Engineer: A tyrosine in a loop of the target, a site-specific integrase from Staphylococcus aureus, sits against the framework of this nanobody.

The target sequence is: MKVQRIEVENKPYPLYLLLDKEYQLIEPVMKFIKYLDNTGKSPNTIKAYCYHLKLLYEFMEQRGVILNDINFELLADFVGWLRYPSASNVIDLQSKKAIREETTVNTILNVVMSFLDYLSSI

The starting nanobody is: EVQLVESGGGLVQPGRSLTLSCAASGFIVGGYLNGWYRQAPGKQRELVAAIWDDTIIYADSVKGRFTISRDNAKNSIYLQMNSLRPEDTALYYCAAQKGTSGGDIKYWGQGTQVTVSS

In silico complex, binder last:
Amino acid sequence: MKVQRIEVENKPYPLYLLLDKEYQLIEPVMKFIKYLDNTGKSPNTIKAYCYHLKLLYEFMEQRGVILNDINFELLADFVGWLRYPSASNVIDLQSKKAIREETTVNTILNVVMSFLDYLSSI
Amino acid sequence: EVQLVESGGGLVQPGRSLTLSCAASGFIVGGYLNGWYRQAPGKQRELVAAIWDDTIIYADSVKGRFTISRDNAKNSIYLQMNSLRPEDTALYYCAAQKGTSGGDIKYWGQGTQVTVSS
Repeated sequence: MKVQRIEVENKPYPLYLLLDKEYQLIEPVMKFIKYLDNTGKSPNTIKAYCYHLKLLYEFMEQRGVILNDINFELLADFVGWLRYPSASNVIDLQSKKAIREETTVNTILNVVMSFLDYLSSI
Repeated sequence: EVQLVESGGGLVQPGRSLTLSCAASGFIVGGYLNGWYRQAPGKQRELVAAIWDDTIIYADSVKGRFTISRDNAKNSIYLQMNSLRPEDTALYYCAAQKGTSGGDIKYWGQGTQVTVSS
């Protein structure tokens, strides 16, 4: 997954997009970024949103799920994954420390919820 | 059978121009998000340009020098590359994708080499 700086034709400022593991555009994310730009979000805010959505898409790939599969249970799993990103059935019983602060996790989740709300409204 | 076939690559001197072509078969390009990507040796693949409906986007490094276009009648996508620089040296791929409820459709070409060198 990659966050790439891009230019939109006829705009004097840069934007940012999320590319998948094959470095292709992620169409739902591209639509959301265009919406955020059109509603006045700054390029730096859009960049941060791209990095937060990158985490969602990495989680989805690890779990073998797509956007239509996301429900309240998978979002709870995503929150757990943000704190303890174990890569499969490997259990690290010696490391119980979360890798992200609760406030950071909440910020990421708020961006993900905003994205999902946007997709449901279109 | 779905295919994307790139052509038009080659060895050119800095400051020269090339036009890359991507001919599609087995699907209609106009219904897809179409893009050009490149990968230099030892580097990650990067988006160069994309076209989707009325929207055209460019990588920061190529804006003002490269132009993407689509010809629906010829079922083809083009990349006009002007003022070429050594850092534009890469394998260039065309791709087509379309979002669906079951996942995105992703088609890749095999790539065409562009080498910018004196």

How do they meet?

Analyst: Every structure and binding effect here comes from computation rather than measurement. Numbering runs sequentially along each chain, not by an antibody scheme. That tyrosine is target Tyr23, held by binder Tyr37, Gln44 and Arg45. The CDR2 backbone pairs with the target strand at Glu7 and Glu9, CDR1 touches target Leu25 and Met30, and CDR3 reaches target Asp20, Glu27 and Asn68.

Engineer: What does L33Y in CDR1 do together with I57S in CDR2?

Analyst: The variant ranks about level with the start, which remains the current lead. Tyr33 gives up target Leu25, keeps Met30 and hydrogen-bonds to Glu27. The smaller Ser57 still touches target Ile6 and Val8 but also loses Leu25. Binder Trp52 gains packing on target Leu17 and Lys34, so gains may offset losses.

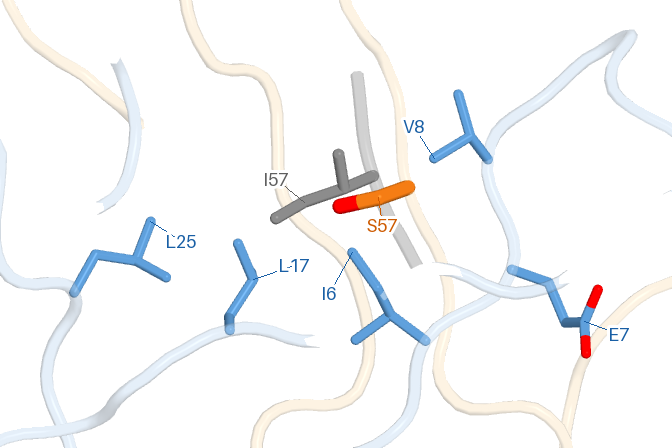
I57S is shown with the old side chain in gray, the new in orange, and target Ile6, Val8 and Leu25 among the blue residues. Throughout, dashed lines are the polar contacts of just the one model drawn; the text counts only contacts that most of the models share.

Engineer: And I57L with S101T in CDR3?

Analyst: Predicted affinity hardly moves, and neither is kept. Leu57 holds target Val8 but lets go of Ile6 and Leu25, while Thr101 loses the backbone hydrogen bond to target Asn68. A new bond from binder Gln97 to target Gln24 may compensate.

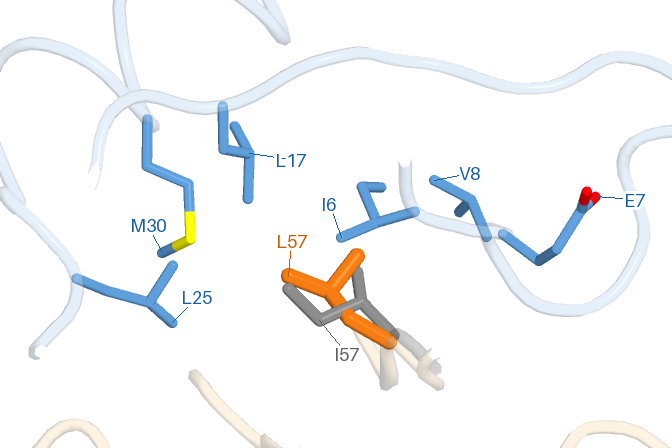
I57L is shown beside target Ile6, Val8, Leu25 and Met30.

Engineer: What if S101T comes with K106N, also in CDR3?

Analyst: The pair is predicted to be tolerated, leaving the lead as it is. This time Thr101 retains the bond to target Asn68. Asn106 gives up lysine's salt bridge to target Asp20 and its packing on Gln24, which suggests neither is essential.

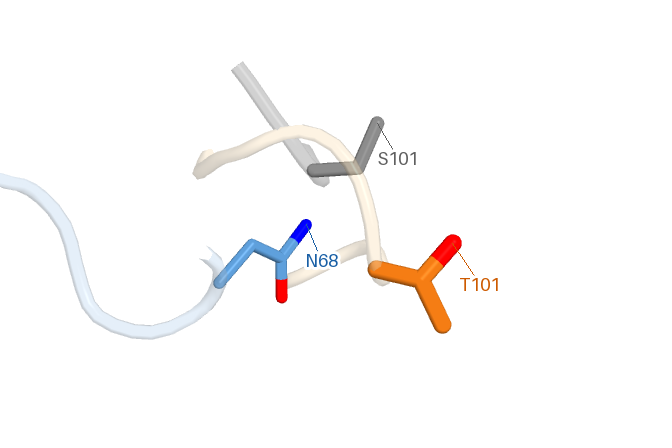
S101T is shown next to target Asn68.

Engineer: How about Q97F and G99Y in CDR3?

Analyst: They rank about the same and are not carried forward. Gln97 hydrogen-bonds to the backbone of target Leu25, which a phenylalanine side chain cannot do. Tyr99 bonds to that backbone instead and lies against target Glu27 and Pro28, so it may be taking over the job.

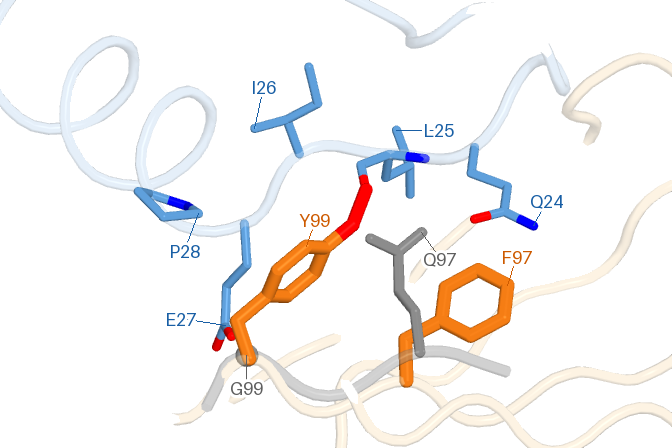
Q97F and G99Y are shown along target Gln24 through Pro28.

Engineer: And G102Y with G103Y, further along that loop?

Analyst: The score does not separate this variant from the lead, which stays. Tyr102 only grazes target Ile66 and Asn68, and position 103 has no lasting contact before or after. The added rings seem to find little to hold.

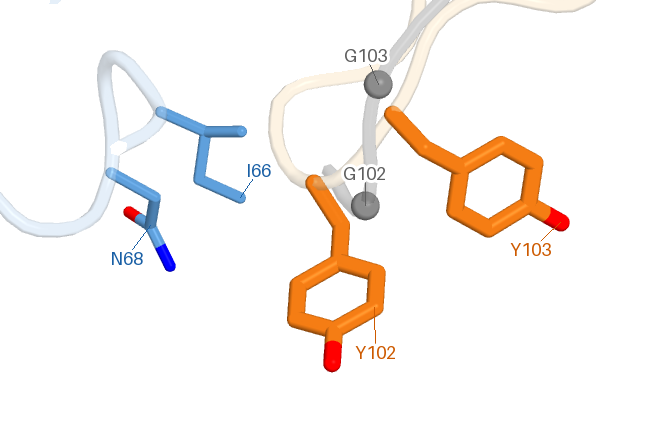
G102Y and G103Y are shown with target Ile66 and Asn68.

Engineer: What comes of Y32N in CDR1 with W52T in CDR2?

Analyst: This variant ranks better and becomes the current lead. Position 32 has no stable target contact either way. Trp52 rests on Met30 in the target helix, whereas Thr52 merely brushes it. Binder Ile57 trades target Val8 for Leu17 and Met30, and binder Leu33 gains target Glu27, though Gly99 loses its bond there. Removing the bulky ring may let its neighbours settle, but neither substitution can take the credit alone.

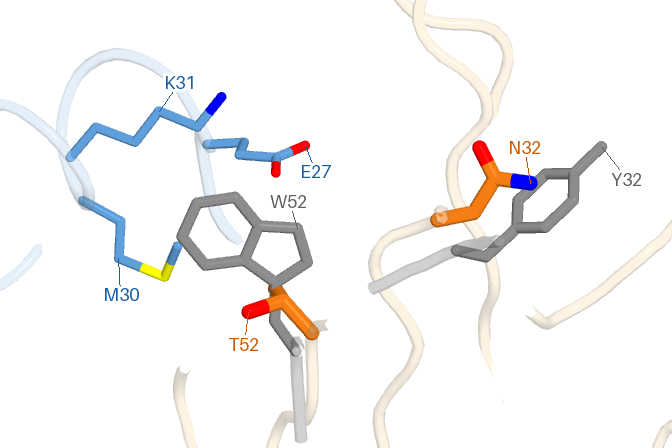
W52T and Y32N are shown with target Glu27, Met30 and Lys31.

Engineer: How does that lead take D54G and I57D in CDR2?

Analyst: Predicted affinity falls sharply, and both are dropped. The variant cannot be placed reliably on the target, so its contacts are unknown. In the lead, Asp54 skims target Lys34, while Ile57 sits against Ile6, Leu17 and Met30. Burying a charge in that hydrophobic patch is a plausible cost, though the flexible glycine may contribute.

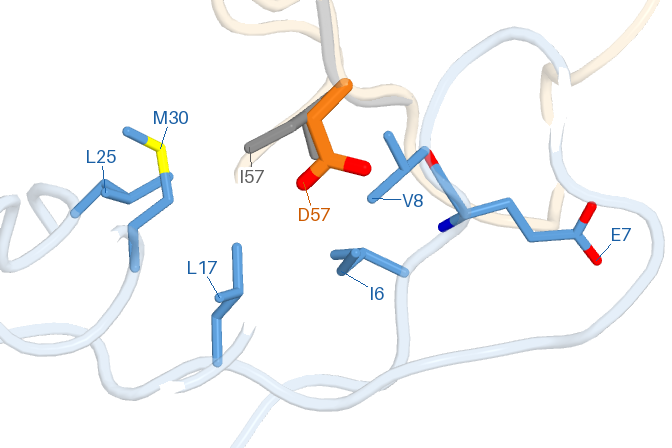
I57D is laid onto the earlier design's pose, near target Ile6, Leu17 and Met30.

Engineer: What about I56H in CDR2 with G102V?

Analyst: The ranking is essentially unchanged, so the lead stays. His56 keeps the backbone pairing with target Glu9 and adds a side-chain hydrogen bond to it. Val102 presses on target Ile66, while binder Leu47 loses target Leu19. The new contacts bring no evident net gain.

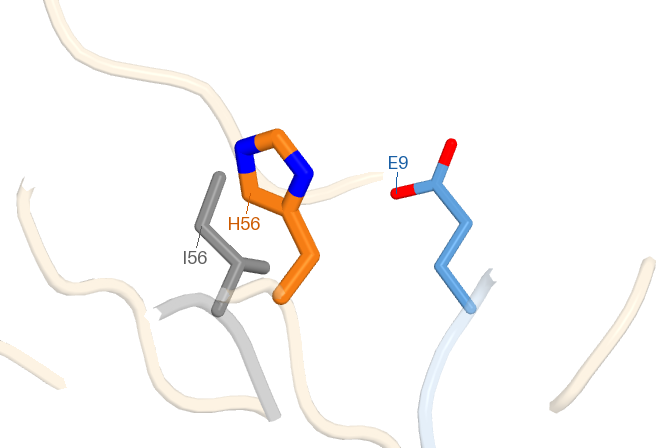
I56H is shown beside target Glu9.

Engineer: And I56R with I57F?

Analyst: Predicted affinity rises, making this the current lead. Phe57 keeps isoleucine's contacts with target Ile6, Leu17 and Met30 and extends to Val8 and Lys34, spanning strand and helix. Arg56 preserves the backbone pairing and puts a positive charge near acidic target Glu9. Fuller packing, charge complementarity or both could be responsible.

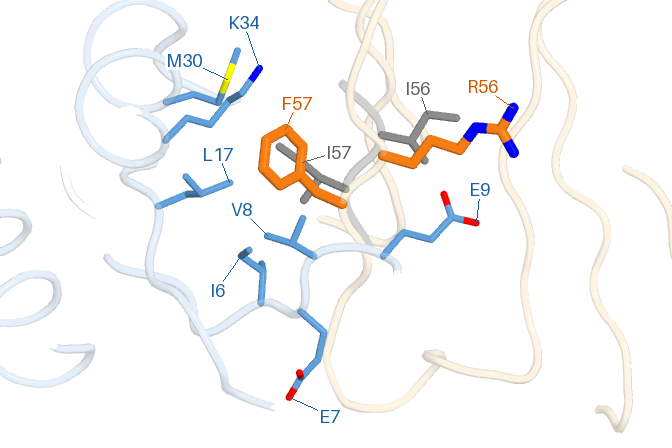
I57F and I56R are shown with target Ile6, Val8, Glu9, Leu17, Met30 and Lys34.

Engineer: What happens with T52D and K106R?

Analyst: They come out about even by the score and are not kept. Where threonine makes only light contact, Asp52 forms salt bridges with target Lys31 and Lys34. However, it approaches the like charge of target Glu27, and binder Asp54 loses its own bridge to Lys34, so the effects may cancel. Arg106 reproduces lysine's contacts with target Asp20 and Gln24.

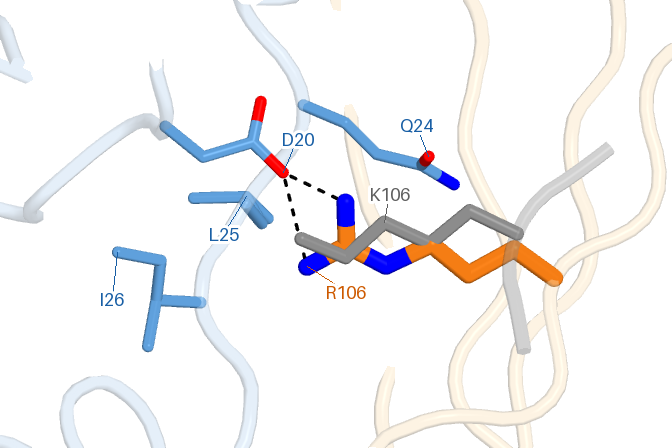
K106R is shown with target Asp20 and Gln24.

Engineer: What does F57M do on its own?

Analyst: It is predicted to be tolerated, though Phe57 stays. Methionine holds target Ile6 and Met30 but loses Val8, Leu17 and Lys34. A flexible hydrophobic chain apparently suffices, which cautions against crediting the earlier gain to the ring's wider reach.

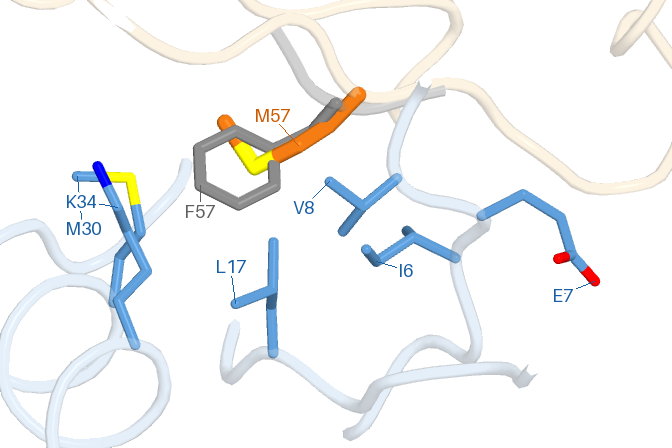
F57M is shown among target Ile6, Val8, Leu17, Met30 and Lys34.

Engineer: And A96L, at the base of CDR3?

Analyst: Predicted binding stays much the same, and alanine is retained. Leu96 loses the backbone hydrogen bond to target Gln24 and scarcely touches it. Binder Trp108 loses its bond to that residue too, so both bonds appear dispensable here.

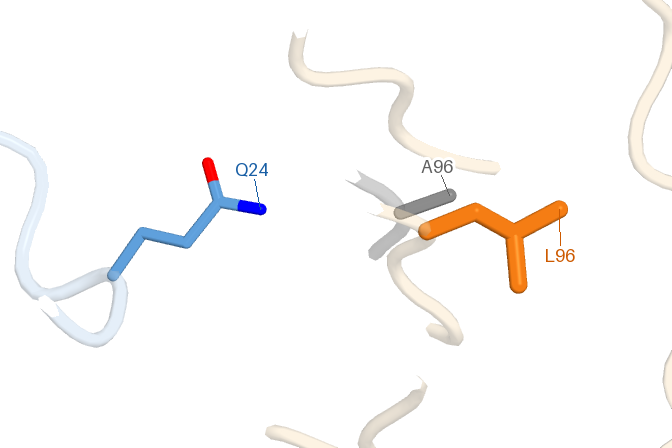
A96L is shown next to target Gln24.

Engineer: What about A50I in CDR2?

Analyst: That is predicted to be severely damaging, so Ala50 stays. Alanine just brushes target Leu25. Isoleucine packs against it, while binder Leu47 loses Leu25 and meets target Leu19 instead. The branched side chain probably crowds a spot that already fits snugly.

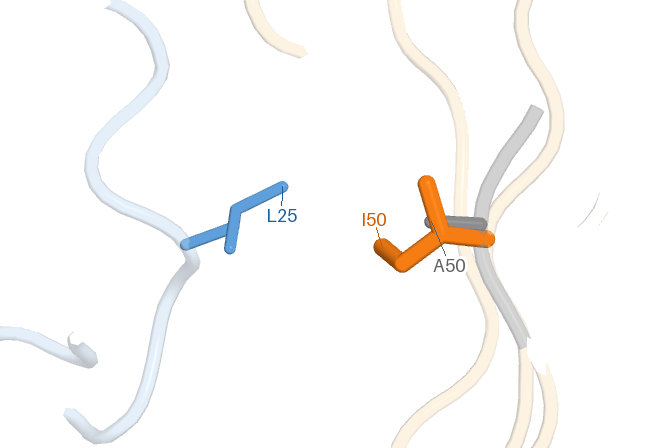
A50I is shown beside target Leu25.

Engineer: How do D54R and Y58N fare in CDR2?

Analyst: The variant is far inferior by the score and is set aside. Arg54 loses aspartate's salt bridge to target Lys34, whose positive charge may repel it. Asn58 keeps the backbone pairing with target Glu7, but asparagine generally suits a strand less well than tyrosine. Either substitution could carry the cost.

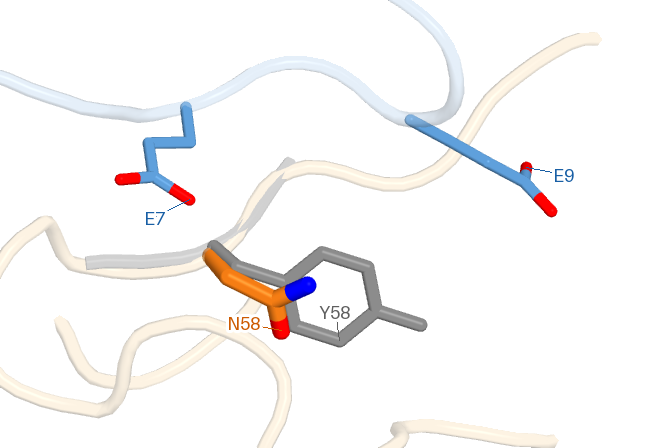
Y58N is shown with target Glu7 and Glu9.

Engineer: And A59L, at the end of CDR2?

Analyst: It is predicted to bind better and becomes the current lead. Ala59 lightly touches target Gln4, and Leu59 only grazes Gln4 and Arg5. Neighbouring binder Tyr58 gains packing on target Glu9, hinting at a small adjustment of the paired strands, but the contacts do not fully explain the gain.

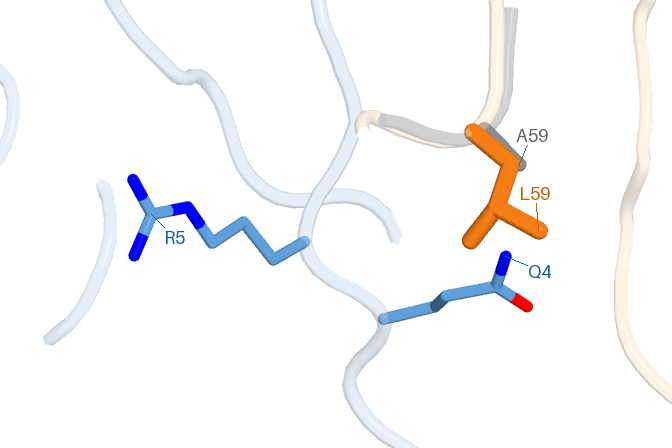
A59L is shown near target Gln4 and Arg5.

Engineer: What follows from T55L with F57N in CDR2?

Analyst: The variant ranks far worse, and the lead stands. No dependable bound arrangement emerges. Leucine cannot make Thr55's side-chain hydrogen bond to target Lys34, and asparagine would put a polar amide where Phe57 covers the hydrophobic patch. Both are plausible causes.

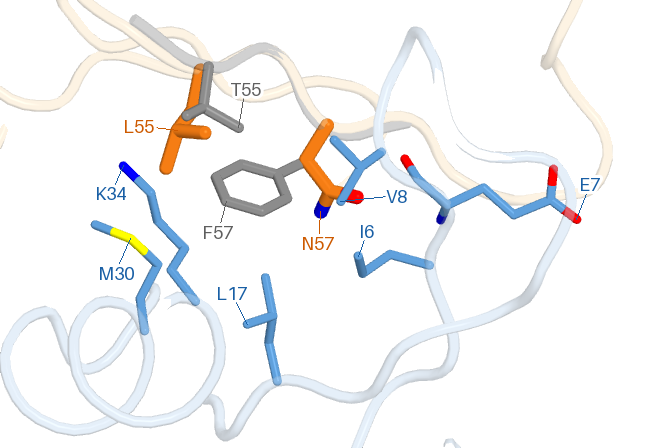
F57N and T55L are laid onto the earlier design's pose, near target Ile6, Leu17, Met30 and Lys34.

Engineer: How about Y58F with Y107M in CDR3?

Analyst: Predicted affinity holds steady, and neither is adopted. Phe58 keeps the pairing with target Glu7 and the packing on Glu9, so the hydroxyl looks unnecessary. Met107 makes a backbone hydrogen bond to target Gln24, which tyrosine hardly reaches, while binder Ala96 loses its own.

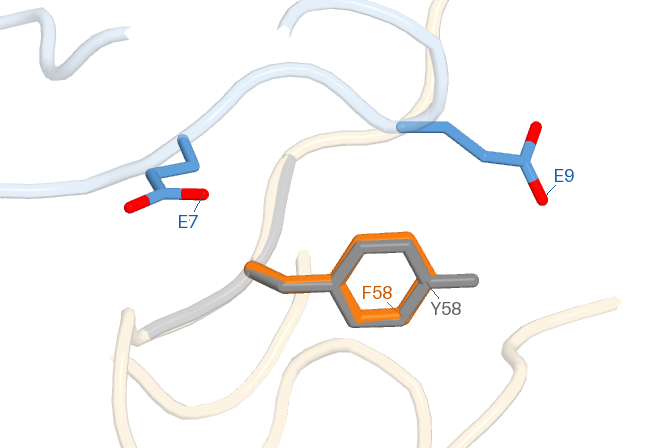
Y58F is shown beside target Glu7 and Glu9.

Engineer: And G102Y by itself?

Analyst: It ranks alongside the lead without replacing it. Glycine only skims target Ile66, whereas Tyr102 lies against Leu67, Asn68 and Leu119. Binder Ser101 loses its backbone bond to target Asn68, perhaps cancelling any benefit.

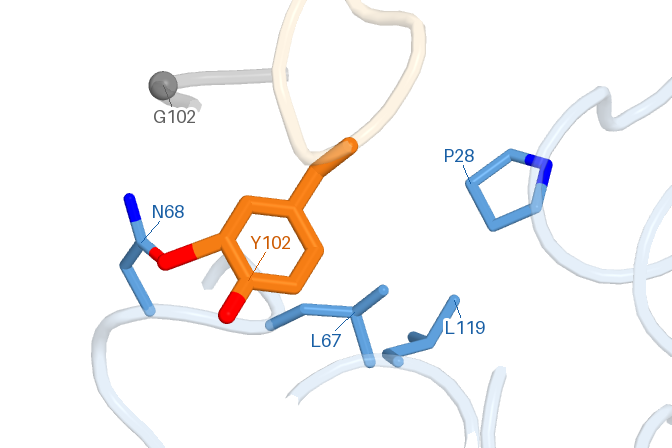
G102Y is shown with the old binder laid onto the new pose, near target Pro28, Leu67, Asn68 and Leu119.

Engineer: Which design is best overall?

Analyst: The one carrying Y32N, W52T, I56R, I57F and A59L. It ranks far better than the start, and its interface is predicted with confidence.

Its sequence is: EVQLVESGGGLVQPGRSLTLSCAASGFIVGGNLNGWYRQAPGKQRELVAAITDDTRFYLDSVKGRFTISRDNAKNSIYLQMNSLRPEDTALYYCAAQKGTSGGDIKYWGQGTQVTVSS

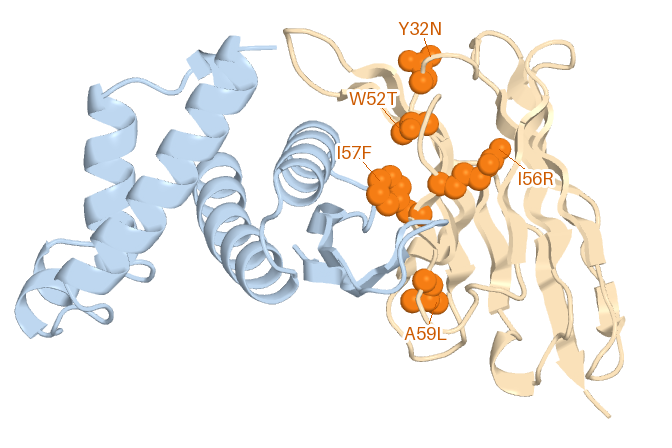
The whole final complex is shown with the target pale blue, the binder pale orange and side chains that differ from the start as orange spheres.

Engineer: So what does this target want from a binder?

Analyst: The predictions favor an interface built around CDR2, with the backbones of binder positions 56 and 58 paired to target Glu9 and Glu7. In the best design, Arg56 also forms a salt bridge with Glu9, position 58 is aromatic, and leucine is preferred to alanine at 59.

At binder position 57 they favor phenylalanine or methionine against the patch around target Ile6 and Met30. Small serine is tolerated alongside L33Y in the starting design, but variants with aspartate or asparagine rank far worse. Those two variants also alter Asp54 or Thr55, and the D54R variant fares badly too, so keeping these partners of target Lys34 looks prudent. Position 50 should stay small beside target Leu25, and position 52 needs no large ring.

The framework supplies much of the remaining contact, with Tyr37, Gln44 and Arg45 around target Tyr23, Leu47 on target Leu25, and Asp60 and Lys63 bridging to target Arg5 and Glu7, although no variant substitutes them. CDR3 accepts varied side chains with little predicted effect, and adding bulk or contacts there brings no clear advantage.